Mutating a nanobody against a Burkholderia LprI-like protein

The target was a Burkholderia protein containing a lysozyme inhibitor LprI-like N-terminal domain. The site lay almost entirely on helices, where many acidic side chains mixed with a few basic ones and two tryptophans.

Target sequence, possibly one domain of the protein: MRHAPRFLAVAALAIGHTTTFAAVDCEQHGPTMSNVWICILDQNNQAVERAYRSLEHKLKQRNPDAASALAKSQASWTRFADDTCDYVKAANPQQMIPEDARMSCWVDFSQARVRILKKWEAQLDAPQPAQN

Starting nanobody: EVQLVESGGGLVQAGGSLRLSCAASGFTDDYGRMGWYRQAPGKQRVVVASISSSGYTDYSNSVKGRFTISRDNAKNTVYLQMNSLKPEDTAVYYCAKSKSYGPLGFSESSLYWGQGTQVTVSS

Modelled complex:
Amino acid sequence: MRHAPRFLAVAALAIGHTTTFAAVDCEQHGPTMSNVWICILDQNNQAVERAYRSLEHKLKQRNPDAASALAKSQASWTRFADDTCDYVKAANPQQMIPEDARMSCWVDFSQARVRILKKWEAQLDAPQPAQN
Amino acid sequence: EVQLVESGGGLVQAGGSLRLSCAASGFTDDYGRMGWYRQAPGKQRVVVASISSSGYTDYSNSVKGRFTISRDNAKNTVYLQMNSLKPEDTAVYYCAKSKSYGPLGFSESSLYWGQGTQVTVSS
């Protein structure tokens, strides 16, 4: 939540606390598992978007052709993840809530994508070998 | 810029049919899931149907068997055929598209929205 001068001023608010701050505890966002999944997916979606945009921004400054290729890669990944997670839902018709399987699939894809995008950004920032 | 424009709403008697259209423009790749939401008076906006870029469809239980979502990728248009309409289907219907990633219907802030079209079903 809060910044603080005399918000100090604000504040006194006894702050109810606070919008928060760091990571959101999704189990406190709703009375149903659907609300919890919505929160989890939103956090993971934001993480993919941040990682993608961070890398894209650096590439646009350094290597526009690579930025264009990255954009195509992201579009292809999105279609692949979407189709794959639709398959995961369809393949689990016996589960009490088949949608949970699709949502869990999407979280897994998102987390893997974030790891890969961050790895590529780190490689871009690595020192280059000297050249003759 | 992405723009979604709904049409096809109106007044219809119970048991009747309507076909909603959503024309999408301003995007070069079709990698987002699209769908229809509705908001009845005094209620929250809820998903009605969705369709992936590859044509995989989902429906809420309240509309299964009565509503059909379809997609014409050449026209960048999504349709909702609504049959056997009931008074409880009365709502503002919104077209939506995912901004980037994930199944449709997880967060309103992760979606592009149309302006909405009114559907009224009289008894």

Residues are numbered sequentially along each chain, without an antibody scheme. Every structure and effect on binding here was a computer prediction, and nothing was measured.

Initially, the nanobody's Arg33 in CDR1 formed salt bridges with target Asp82 and Asp86, and its Asp58 in CDR2 paired with target Lys89 and Arg102. CDR3 lay across target residues including Asp42, Glu49 and Trp106. Each trial mutated the best design so far, called the parent sequence, and was compared with it.

1. Tyr31Val, Asp58Tyr, Tyr101Thr and Ser110Glu together scored far below the parent sequence. Nanobody Tyr31 had rested against target Ala75 and Thr78, and Tyr101 against target Glu49 and Gln74. Shrinking both side chains and removing the charge of Asp58 may have stripped away too much support, but the variant could not be placed reliably, so its contacts were unknown.

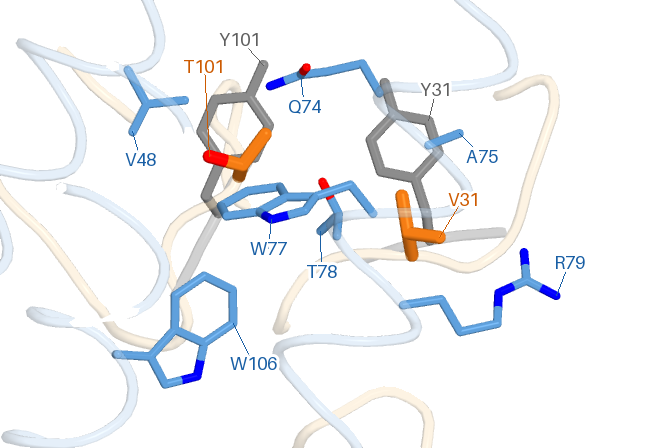
Tyr101Thr and Tyr31Val near target Gln74, Ala75 and Thr78, with old side chains gray, new ones orange and target residues blue. Each close-up shows one of several predicted models, with close polar atoms joined by dashes; the text goes by what most predictions agree on, which may be fewer bonds.

2. Gly32Tyr, Ser52Ala, Ser98Leu and Pro103Gly scored above the parent sequence and were carried forward. The nanobody shifted, and two previously idle positions joined the interface. In CDR1, Tyr32 hydrogen-bonded to the backbone of target Ala75 and leaned on Thr78 and Arg79, while Leu98 in CDR3 met target Thr78 and Asp82. Ala52 stayed peripheral, and Gly103 gave up proline's contact with target Trp106. Nanobody Lys99 also gained a salt bridge to target Glu49. The added packing plausibly helped, though no single mutation could be credited.

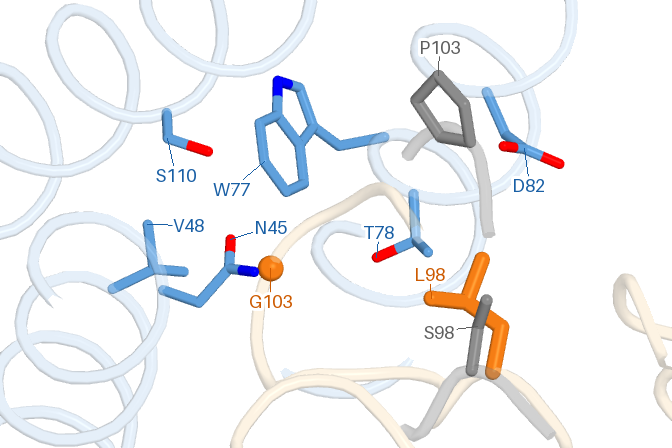
Pro103Gly and Ser98Leu near target Trp77, Thr78 and Asp82, with the old binder laid onto the new pose.

3. Ser109Met was expected to give a weaker binder. This CDR3 serine had hydrogen-bonded to target Asp42 through both backbone and side chain, whereas methionine only grazed it. A small hydroxyl probably suited that carboxylate better than a long, nonpolar chain.

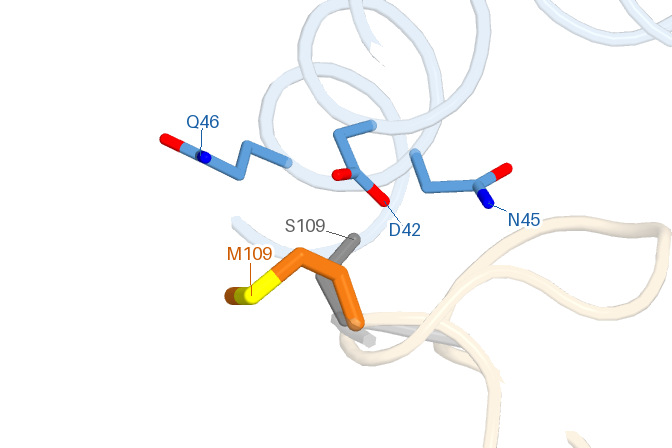
Ser109Met beside target Asp42, Asn45 and Gln46.

4. With Gly102Asn, the design scored far below the parent sequence. The CDR3 glycine had made only light contact, while asparagine pressed against target Asn45 and hydrogen-bonded to Glu49. However, nanobody Lys99 lost its salt bridge to that glutamate, and Leu98 came away from target Thr78 and Asp82. Making room for a side chain seemed to cost the loop more than it gained.

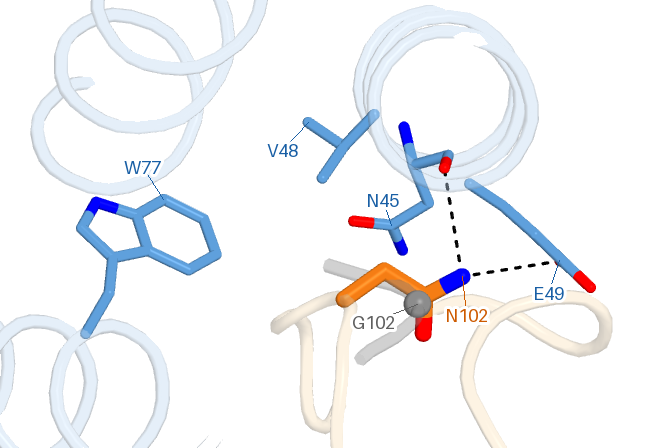
Gly102Asn among target Asn45, Val48, Glu49 and Trp77.

5. Ser100Thr, Tyr101Gly, Gly105Ile and Ser109Asp, all in CDR3, were expected to make a much weaker binder. Position 101 lost its contacts with target Glu49, Tyr52 and Gln74, and position 100 its backbone hydrogen bond to target Thr78. Ile105 found little to touch. Asp109 no longer held target Asp42, perhaps because like charges repel. The whole nanobody moved, leaving the individual effects unclear.

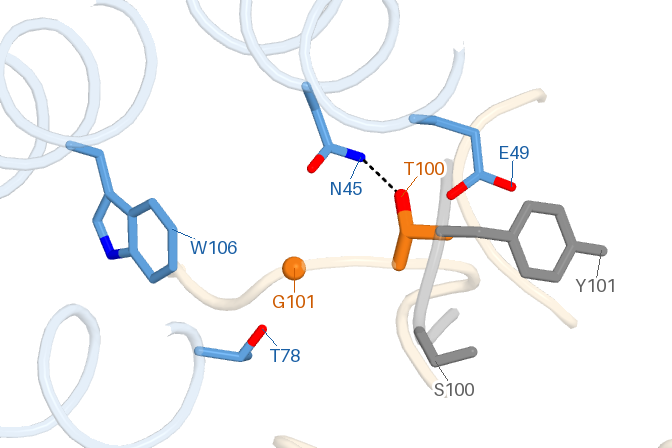
Tyr101Gly and Ser100Thr near target Asn45, Glu49 and Thr78, with the old binder laid onto the new pose.

6. Combining Tyr31Phe, Asp58Thr, Tyr101Phe and Ser110Tyr put the score far below that of the parent sequence. In a shifted pose, Phe101 still lay against target Glu49 and Tyr52, and Tyr110 added a hydrogen bond to the backbone of target Gln46. Thr58, however, lost the salt bridges to target Lys89 and Arg102. That loss was a likely contributor, although this trial did not isolate it.

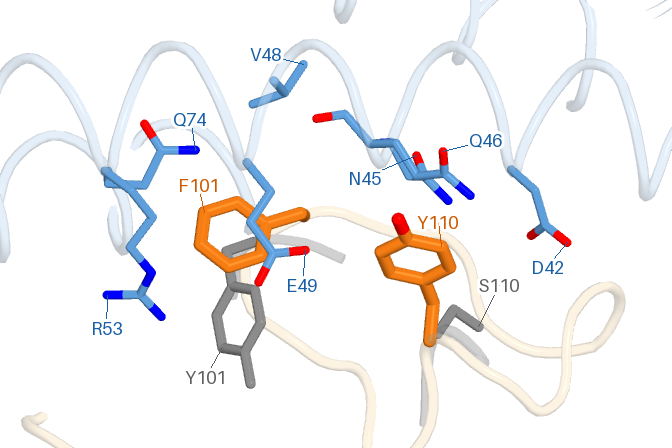
Tyr101Phe and Ser110Tyr near target Asn45, Gln46 and Glu49, with the old binder laid onto the new pose.

7. Arg33Tyr, Tyr101His, Gly103Thr and Ser109Lys scored far below the parent sequence. The mutations removed the arginine that paired with target Asp82 and Asp86, along with the serine hydroxyl that bonded to target Asp42. Either loss could have mattered, but no dependable structure emerged to show what replaced them.

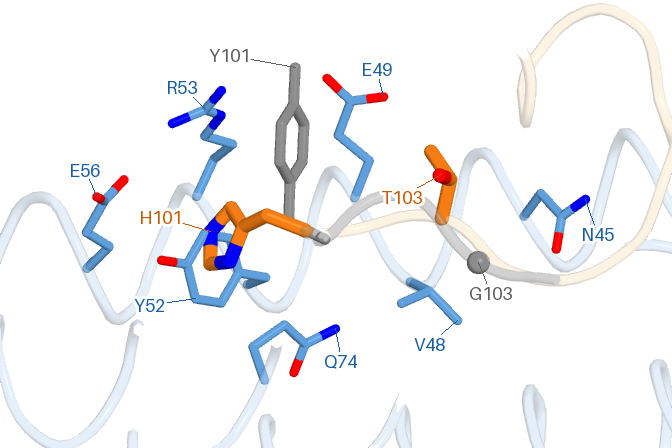
Tyr101His and Gly103Thr near target Asn45, Glu49 and Tyr52, with the variant laid onto the earlier design's pose.

8. Asp58Trp alone was expected to yield a much weaker binder. Aspartate had bridged to target Lys89 and Arg102, and the bulky, neutral indole merely brushed them. This basic patch apparently needed an opposite charge, for which extra surface was no substitute.

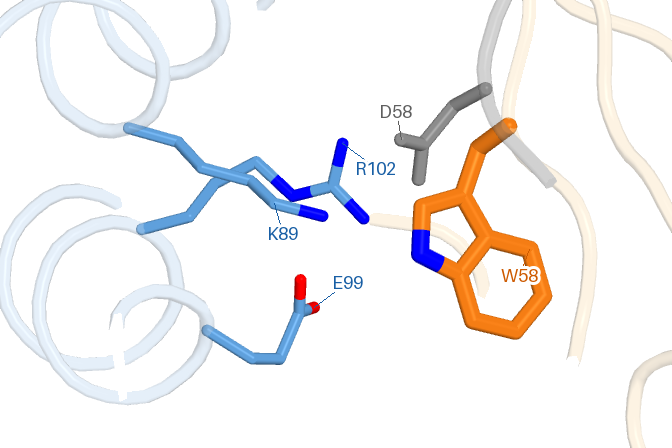
Asp58Trp beside target Lys89, Glu99 and Arg102.

9. Leu104Phe scored below the parent sequence. The CDR3 leucine had nestled among target Trp77, Thr78, Ala81, Asp82 and Trp106. Phenylalanine kept the backbone hydrogen bond to target Asn45 and reached target Phe109, but lost Thr78 and Asp82. Since both side chains are hydrophobic, the difference probably lay in shape, with a branch fitting better than a flat ring.

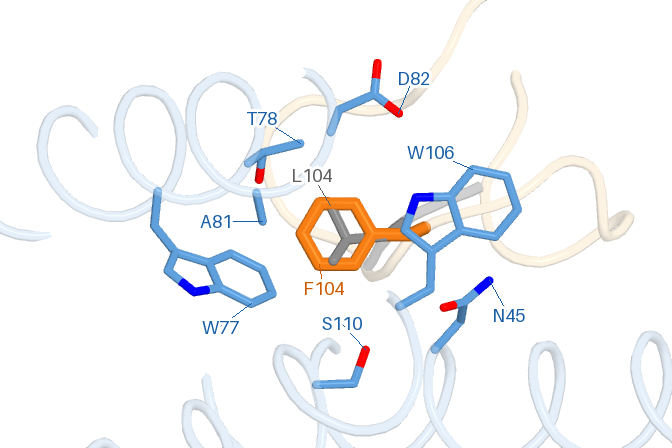
Leu104Phe among target Trp77, Thr78, Ala81 and Trp106.

10. Ser100Asp was expected to make a stronger binder and joined the parent sequence. Like serine, the aspartate touched target Ala75 and hydrogen-bonded through its own backbone to target Thr78. It also added a backbone-to-backbone hydrogen bond with Ala75. No salt bridge appeared, so the benefit may have come from how CDR3 settled against the helix.

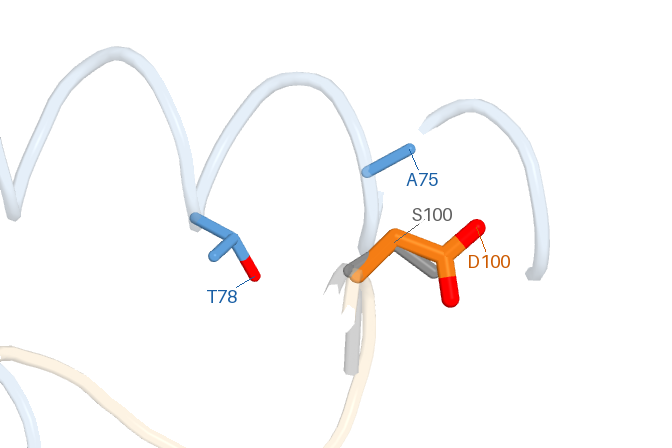
Ser100Asp beside target Ala75 and Thr78.

11. Tyr101His on its own scored below the parent sequence. Tyrosine had spanned target Glu49, Tyr52 and Arg53. Histidine retained contact with Tyr52 and a hydrogen bond to Arg53, but lost the other packing and the backbone hydrogen bond to target Gln74. The salt bridge from nanobody Lys99 also disappeared. The smaller ring probably covered too little of this patch.

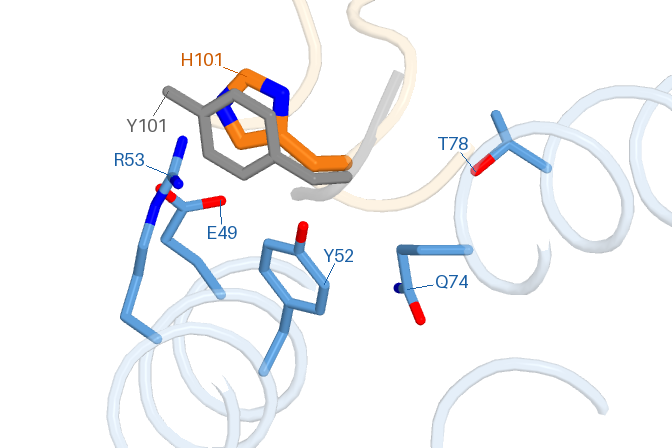
Tyr101His near target Glu49, Tyr52, Arg53 and Gln74.

12. For Tyr56His, the prediction was a weaker binder. Both rings at this CDR2 position rested on target Asp86, so the local contacts did not explain the result. Farther away, nanobody Ser109 lost a hydrogen bond to the backbone of target Asp42.

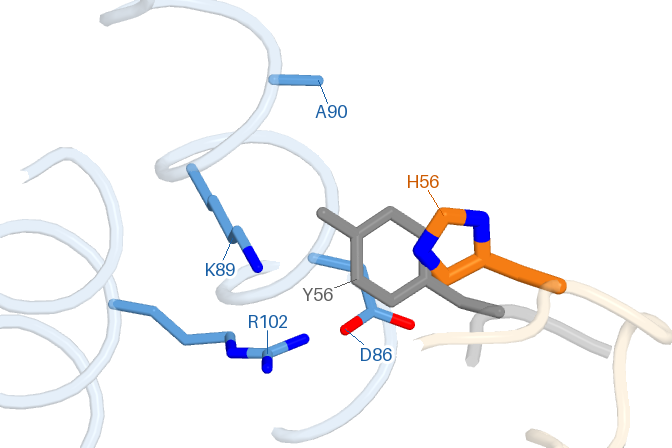
Tyr56His near target Asp86, Lys89 and Ala90.

13. Asp30Glu, Gly105Arg, Ser107Val and Glu108Arg together scored far below the parent sequence. The backbone of Gly105 had hydrogen-bonded to target Asp82, whereas arginine lay against target Glu99 in an altered pose. Val107, lacking a hydroxyl, lost serine's hydrogen bonds to target Asp42 and Asn45. Positions 30 and 108 made little contact before or after, so the lost CDR3 bonds offered a plausible, unproven explanation.

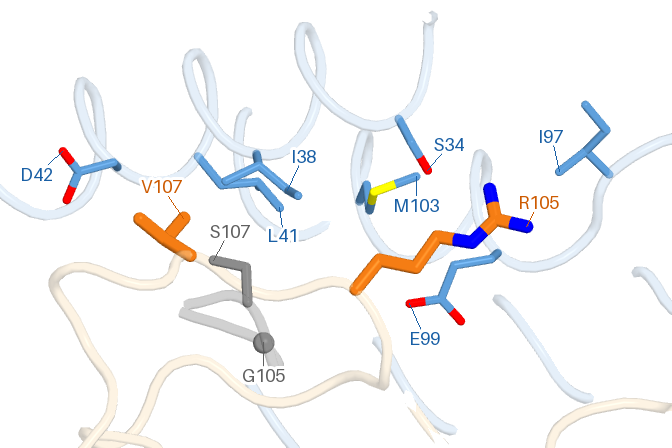
Gly105Arg and Ser107Val near target Ile38, Asp42 and Glu99, with the old binder laid onto the new pose.

14. Asp58Ser was expected to produce a much weaker binder. Serine managed a hydrogen bond to target Arg102, but the salt bridges to it and Lys89 were gone. Removing a negative charge near target Asp86 and Glu99 evidently did not compensate. Since small serine and large tryptophan both fared poorly, charge seemed to matter more here than size.

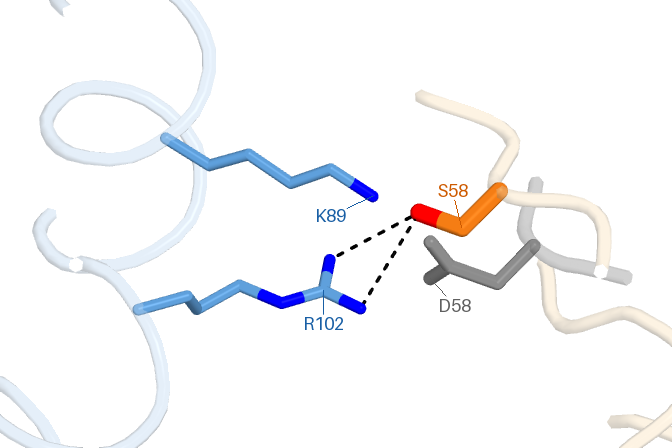
Asp58Ser beside target Lys89 and Arg102.

15. Glu108Pro scored above the parent sequence and was kept. The CDR3 glutamate had hardly touched target Asp42, while proline sat snugly against it. Elsewhere, nanobody Arg33 gained contact with target Trp106, and Tyr56 with target Lys89. Proline may have helped by stiffening the loop, by removing a negative charge beside an acidic residue, or both.

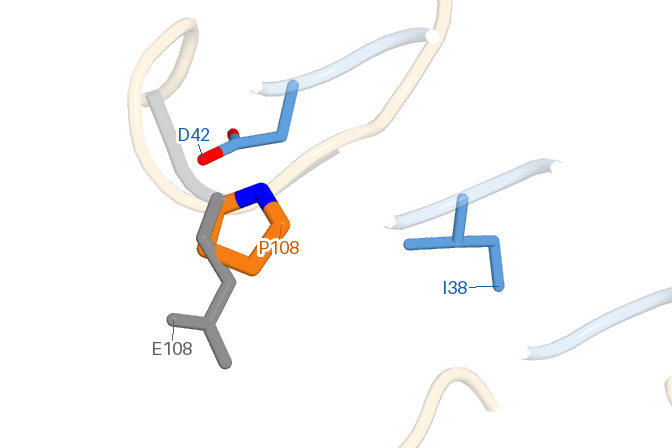
Glu108Pro beside target Ile38 and Asp42.

The best design came from trial 15 and carried Gly32Tyr, Ser52Ala, Ser98Leu, Ser100Asp, Pro103Gly and Glu108Pro. It scored far above the starting nanobody, and its interface was predicted with confidence.

Final nanobody: EVQLVESGGGLVQAGGSLRLSCAASGFTDDYYRMGWYRQAPGKQRVVVASIASSGYTDYSNSVKGRFTISRDNAKNTVYLQMNSLKPEDTAVYYCAKLKDYGGLGFSPSSLYWGQGTQVTVSS

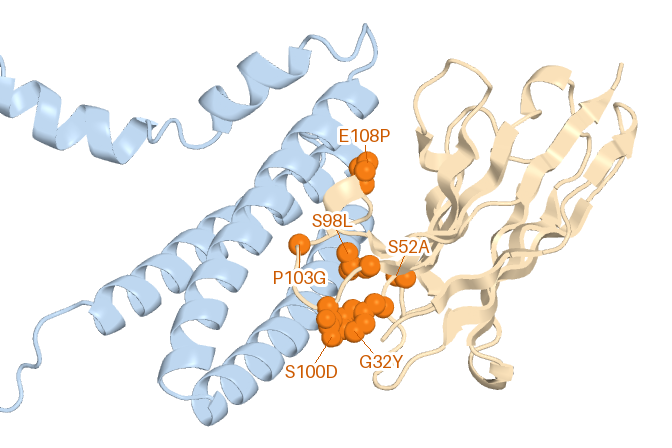
The whole final complex, with the target pale blue, the nanobody pale orange and side chains that differ from the start as orange spheres.

Overall, the predictions favored a binder that matched the target's charges. The clearest case was an acidic side chain at position 58, facing target Lys89 and Arg102. Nanobody Arg33 and Lys99 supplied positive partners for target carboxylates, although neither was mutated alone.

They also favored well-fitted packing: leucine at 104 by the target's tryptophans, tyrosines at 56 and 101, and, as part of a group of mutations, Tyr32 and Leu98 around target Thr78. In CDR3, the preferred design used Asp100 for backbone hydrogen bonds and set Pro108 between the hydroxyls of Ser107 and Ser109, all facing target Asp42. The changes to avoid, by these predictions, were neutralizing position 58, replacing Gly102 with asparagine, shrinking Tyr56 or Tyr101 to histidine, and putting bulkier hydrophobic side chains at 104 or 109.